An arginine on a helix of the target stood out at this site, because it was the one positively charged residue there that the starting binder met with acidic side chains. The target was a site-specific DNA-methyltransferase (adenine-specific) from Alphaproteobacteria, an enzyme of the kind that adds methyl groups to adenines in DNA; the chain shown may be only one domain of it. The binder was a nanobody, a single antibody domain that reaches its target mainly through three loops, CDR1, CDR2 and CDR3. All structures and binding effects described here were computed, not measured, and any of them may be mistaken.

Target sequence: MEMEPQRLVRPVSPPAAYIGGKRQLAARLINLIEAIPHETYAEPFVGMGGVFLRRRRVPRAEVINDLSGDVATLFRILQRHYVPFMDLLRFQFTSRREFERLLDTDPATLTDLERAARFLYLQRCAFGGKVAGRSFGVSPGMPGRFDVTKLAPMLAELAERLAGVIIENLGWSEFVTRYDGPGVLFYLDPPYWGSEVRVSVMSGQRFR
Starting nanobody sequence: EVQLVESGGGLVQAGGSLRLSCVASGIDISDDVMAWYRQPPGNERDWVATILDDLTAYADSVKGRFTVSRDNAKNTLYLQMNSLEPEDTATYYCWDGDYDIWGQGTLVTVSS

Residues were numbered sequentially along each chain as shown. The arginine was the target's R28. In the starting model the binder's D31, in CDR1, formed a salt bridge with it and also a hydrogen bond from its backbone, while D53, in CDR2, formed a second salt bridge. Beside R28 lay a greasy patch centered on the target's L32, covered by the binder's V33, L52 and L55. Further along, the binder's T50 and A57 lay against the target's I36, and W95, in CDR3, sat against A35.

Step 1 tested G97Y, in CDR3. The modelled interaction got stronger, and the mutation was carried forward in the best design so far. The original glycine had no side chain and made no lasting contact with the target. The new tyrosine lay against the target's N31, E34 and A35 and formed a hydrogen bond to E34. A likely reason is that an aromatic ring with a polar hydroxyl could both cover this stretch of helix and satisfy the acidic E34.

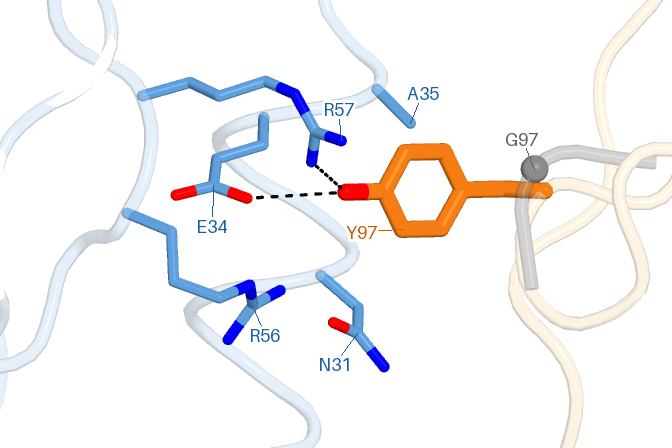
Close-up of G97Y, with the old side chain in gray, the new one in orange, and the target's N31, E34, A35, R56 and R57 in blue. Throughout, dashed lines are the polar contacts of just the one model drawn; the text counts only contacts that most of the models share.

Step 2 tested V33R/L55I, in CDR1 and CDR2. The modelled interaction got far weaker, so the best design so far was kept. V33 had rested against the target's N31 and L32, and L55 against L32. With both mutations present the model gave no dependable placement, so the new contacts could not be read. Placing a large, charged arginine where a small hydrophobic side chain had been may have been the problem, but this pair alone could not show which mutation mattered.

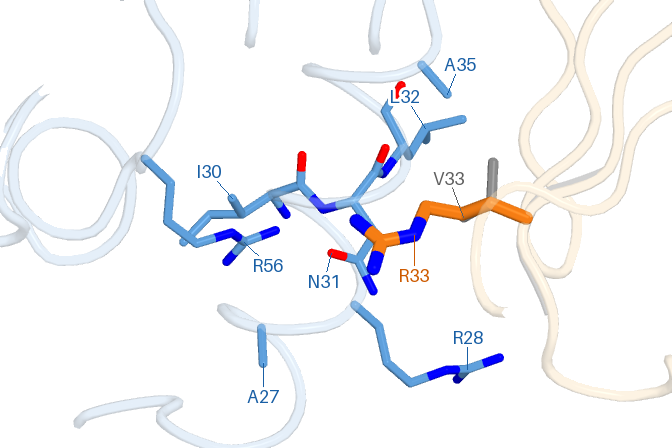
V33R laid onto the earlier design's pose, with the target's A27, R28, I30, N31, L32, A35 and R56.

Step 3 tested D28T/L55I, in CDR1 and CDR2. The modelled interaction was essentially unchanged, and neither mutation was carried forward. D28 had made no steady contact with the target, and neither did T28. I55 kept the packing against the target's L32 that L55 had provided. Isoleucine is as hydrophobic as leucine and similar in size, which probably explains why the exchange made so little difference.

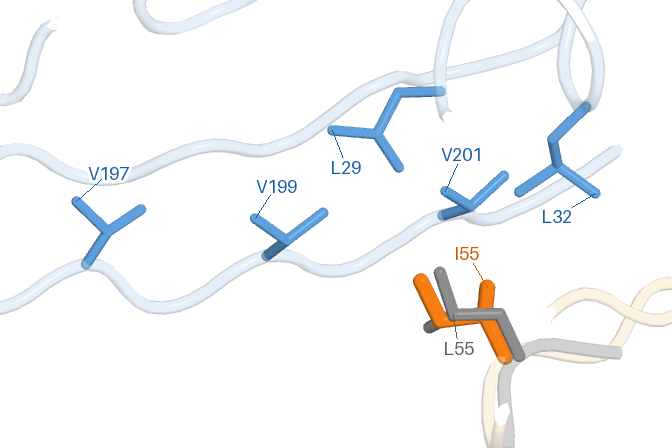
Close-up of L55I, with the target's L29, L32, V197, V199 and V201.

Step 4 tested V33P/W95Y, in CDR1 and CDR3. The modelled interaction got far weaker, and the best design so far stood. Before the change, V33 covered the target's N31 and L32 while W95 lay against A35. Afterwards the predicted pose was too uncertain to say what either new residue touched. Proline stiffens a loop and tyrosine is smaller than tryptophan, so either could have done harm; the pair did not separate them.

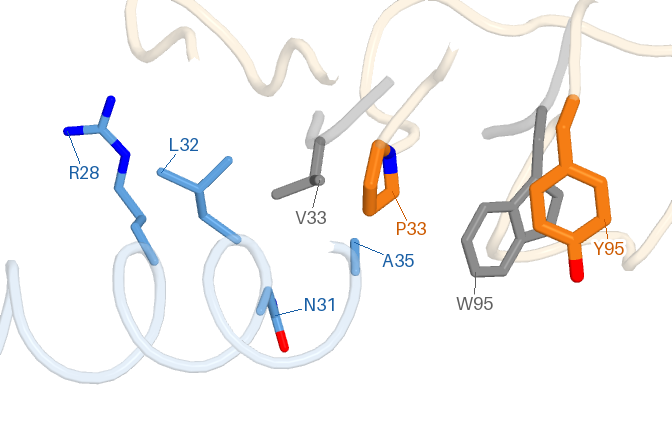
Close-up of V33P/W95Y, with the target's R28, N31, L32 and A35.

Step 5 tested L55D, in CDR2. Here the modelled interaction became far weaker, and the mutation was dropped. L55 had packed against the target's L32, and the aspartate variant had no trustworthy pose from which to read a replacement contact. The likely cause was the charge: an acidic side chain is poorly suited to a hydrophobic leucine.

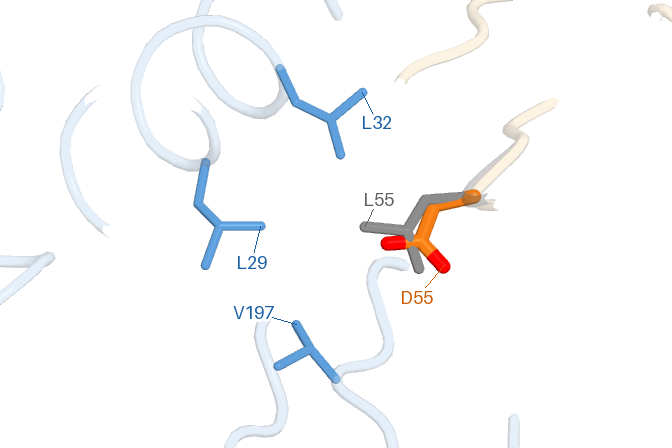
L55D laid onto the earlier design's pose, with the target's L29, L32 and V197.

Step 6 tested L55I alone, in CDR2. The modelled interaction held level, and the best design so far still carried L55. The isoleucine kept its place against the target's L32 and also reached V197 and V199, yet this wider contact brought no predicted gain. The result also bore on step 2: since L55I was neutral by itself, V33R was probably responsible for most of the loss seen there.

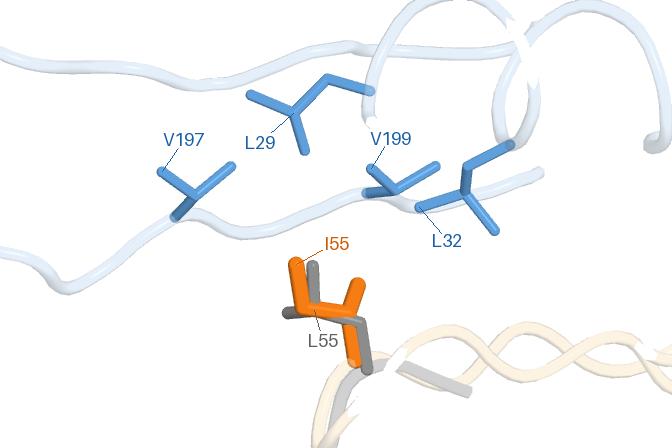
Close-up of L55I, with the target's L29, L32, V197 and V199.

Step 7 tested T56S/Y97L, in CDR2 and CDR3. The modelled interaction got weaker, and Y97 stayed in the best design so far. Y97 had packed against the target's N31, E34 and A35 and held a hydrogen bond to E34. L97 still covered N31 and A35 but lost its contact with E34, as a leucine side chain cannot form hydrogen bonds. T56 had only grazed the target's F207, and S56 made no lasting contact. Losing the polar partner for E34 was a plausible reason, though a share from T56S could not be excluded.

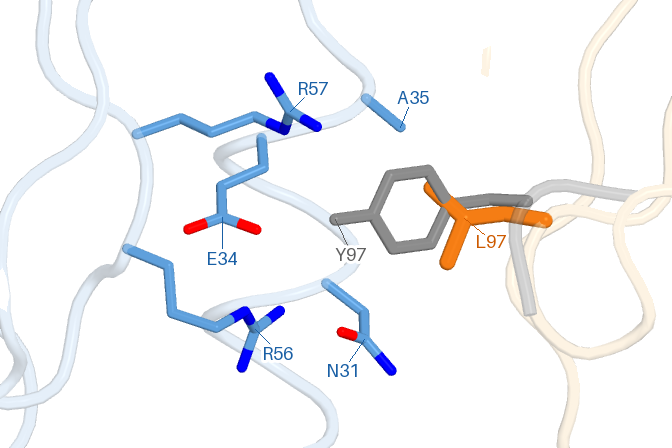
Close-up of Y97L, with the target's N31, E34, A35, R56 and R57.

Step 8 tested V33E/I51G, in CDR1 and CDR2. The modelled interaction got far weaker, and both mutations were left behind. V33 had packed against the target's N31 and L32, while I51 had made only slight contact with L32. No reliable arrangement of the new complex emerged. An acidic glutamate would be expected to sit badly against L32, but the loss of the isoleucine side chain could also have contributed.

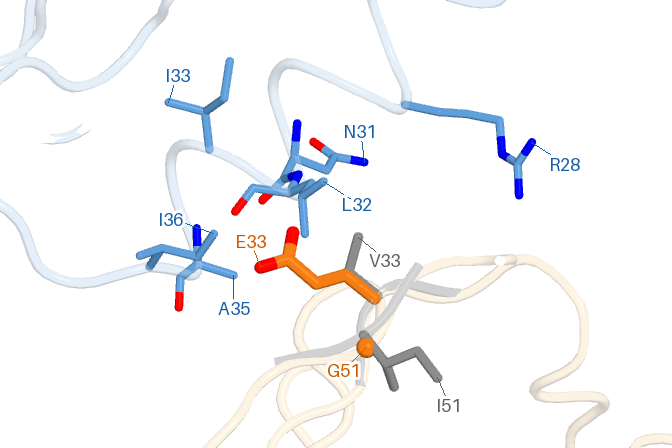
V33E/I51G laid onto the earlier design's pose, with the target's R28, N31, L32, I33, A35 and I36.

Step 9 tested A57I/D98Y, in CDR2 and CDR3. The modelled interaction became far weaker, and the best design so far was retained. I57 actually touched more of the target than A57 had, adding V199 and V201 to I36. D98 had brushed N31, whereas Y98 made no steady contact. Elsewhere, Y97 gained a hydrogen bond to the target's R56, and the backbone hydrogen bond from D31 to R28 disappeared. That last change may have contributed, but the contacts did not fully explain so large a loss or assign it to either mutation.

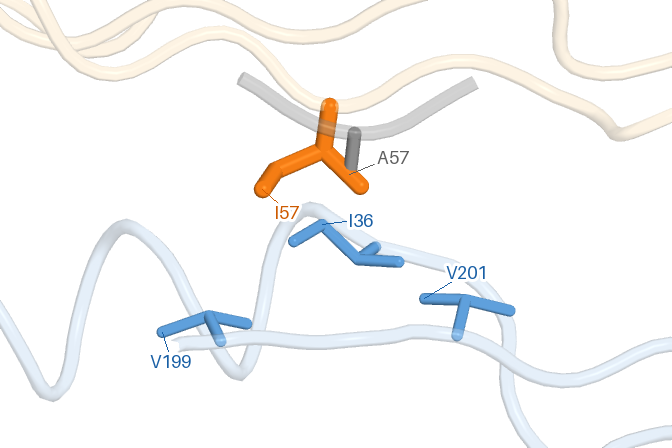
Close-up of A57I, with the target's I36, V199 and V201.

Step 10 tested D53G, in CDR2. The modelled interaction got far weaker, and D53 was kept. The aspartate had formed a salt bridge with the target's R28; glycine, with no side chain, made no lasting contact. W47, in the framework, picked up packing against the target's V201, but this did not make up the difference. The simplest inference is that R28 needed the negative charge.

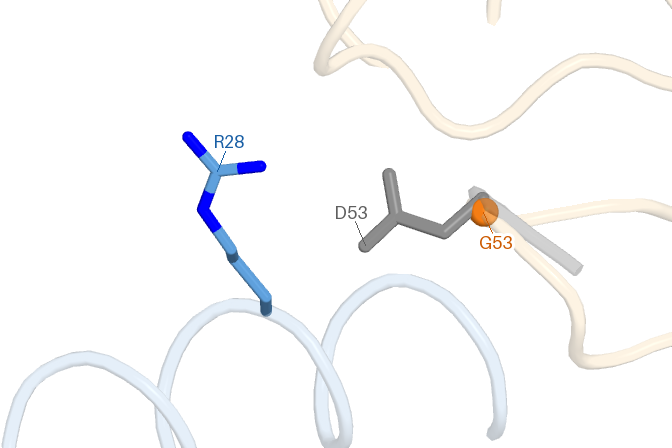
Close-up of D53G, with the target's R28.

Step 11 tested L52Q, in CDR2. The modelled interaction got far weaker, and the best design so far did not change. L52 had packed against the target's R28 and L32. The glutamine variant gave no pose firm enough to compare. Glutamine is close to leucine in size but polar, so the loss of hydrophobic character was the probable cause.

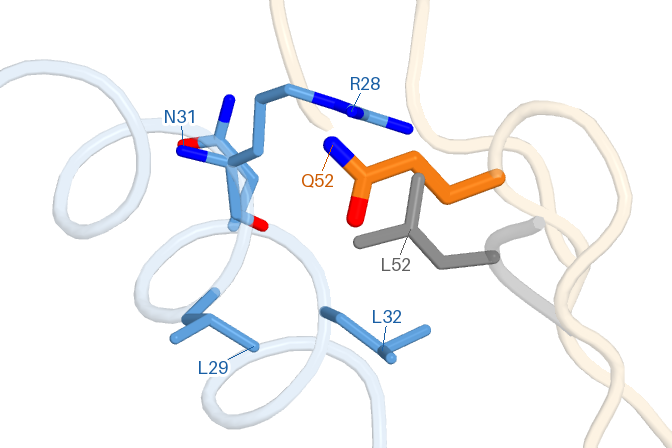
Close-up of L52Q, with the target's R28, L29, N31 and L32.

Step 12 tested L52F at the same CDR2 position. Again the modelled interaction became far weaker, and L52 remained. The leucine's packing against the target's R28 and L32 had no readable counterpart, because the phenylalanine complex was not placed with confidence. Phenylalanine is hydrophobic but bulkier, which suggests there was little room to spare.

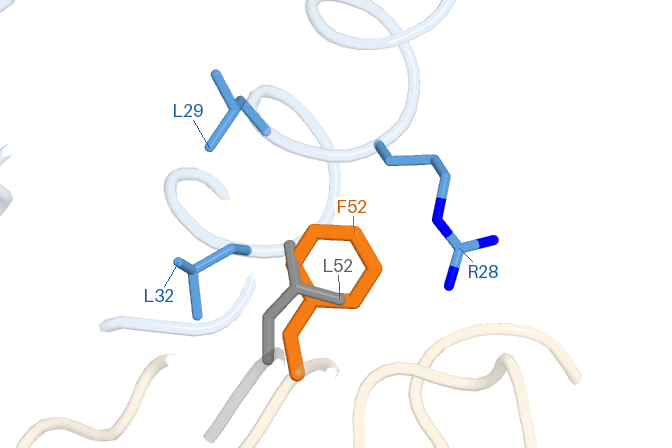
Close-up of L52F, with the target's R28, L29 and L32.

Step 13 tested L52V, also in CDR2. The modelled interaction got far weaker, and the mutation was not adopted. Once more the contacts of L52 with the target's R28 and L32 could not be traced in the variant, whose pose was unreliable. Valine is hydrophobic but shorter than leucine, so it may have filled the space too poorly.

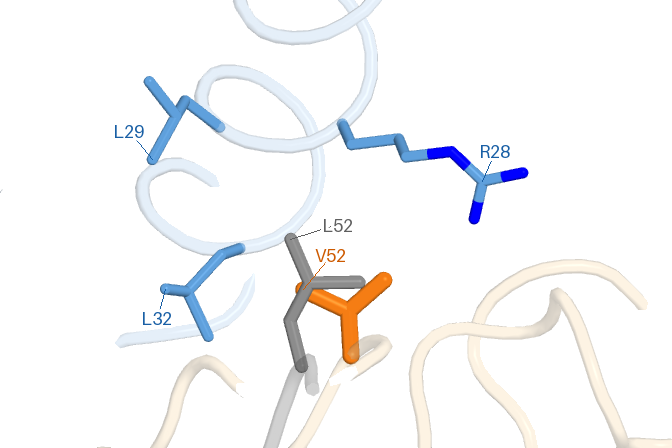
Close-up of L52V, with the target's R28, L29 and L32.

Step 14 tested A57V/D100N, in CDR2 and CDR3. The modelled interaction got stronger, and both mutations entered the best design so far. A57 had packed against the target's I36; V57 kept that contact and added V199. Neither D100 nor N100 touched the target steadily. The extra hydrophobic surface of valine was a reasonable explanation, but D100N was never tested apart from it and may have played a part.

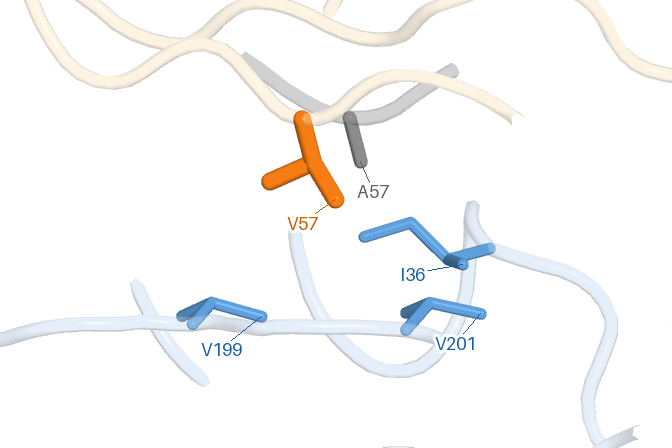
Close-up of A57V, with the target's I36, V199 and V201.

Step 15 tested L55I, in CDR2, now alongside V57 and N100. The modelled interaction showed no real change, and L55 was kept. I55 packed against the target's L32 as L55 had, and also met V197. As before, one hydrophobic side chain seemed to serve about as well as the other.

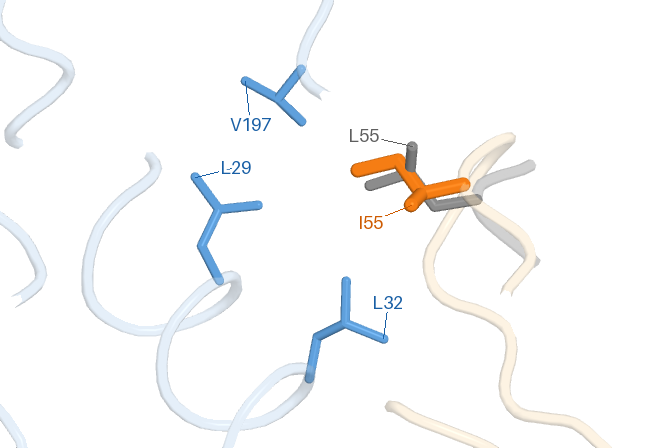
Close-up of L55I, with the target's L29, L32 and V197.

The best design overall was therefore the one from step 14, which differed from the start by G97Y/A57V/D100N. Its modelled interaction was far stronger than that of the starting nanobody, although the predicted interface was only moderately certain.

Final nanobody sequence: EVQLVESGGGLVQAGGSLRLSCVASGIDISDDVMAWYRQPPGNERDWVATILDDLTVYADSVKGRFTVSRDNAKNTLYLQMNSLEPEDTATYYCWDYDYNIWGQGTLVTVSS

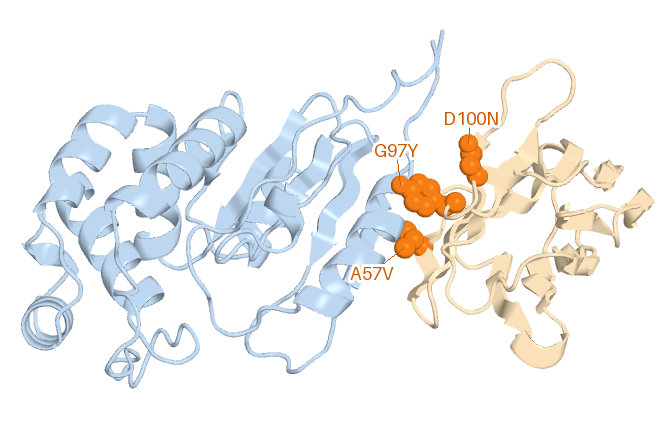
The whole final complex, with the target in pale blue, the binder in pale orange, and the side chains that differ from the start as orange spheres.

Taken together, the predictions favored a binder that answers the target's R28 with negative charge and its L32 with a well-fitted hydrophobic surface. At position 53 an aspartate was favored for its salt bridge with R28, and removing that side chain was costly. Position 52 was the most exacting: leucine was favored over polar, bulkier and shorter replacements alike. Position 55 was more forgiving, accepting leucine or isoleucine against L32 but not aspartate.

Position 33 appeared to need a small hydrophobic side chain such as valine. Arginine there was probably harmful, while the evidence against proline and glutamate was less direct, because each was tested only with a second mutation. At position 97 the predictions favored tyrosine, which covers the helix and offers E34 a hydrogen bond; glycine did neither, and leucine supplied only packing, though its test included T56S. At position 57, valine against I36 and V199 looked favorable and isoleucine did not, but both came with a change in CDR3, so that preference remains tentative. W95, against A35, was changed only together with V33, so its own importance is unresolved.

The main things to avoid, on these predictions, are charge facing L32, loss of the acid facing R28, and the assumption that more contact means stronger binding: I57 touched more of the target in a far weaker design, and I55 gained neighbors without any predicted benefit.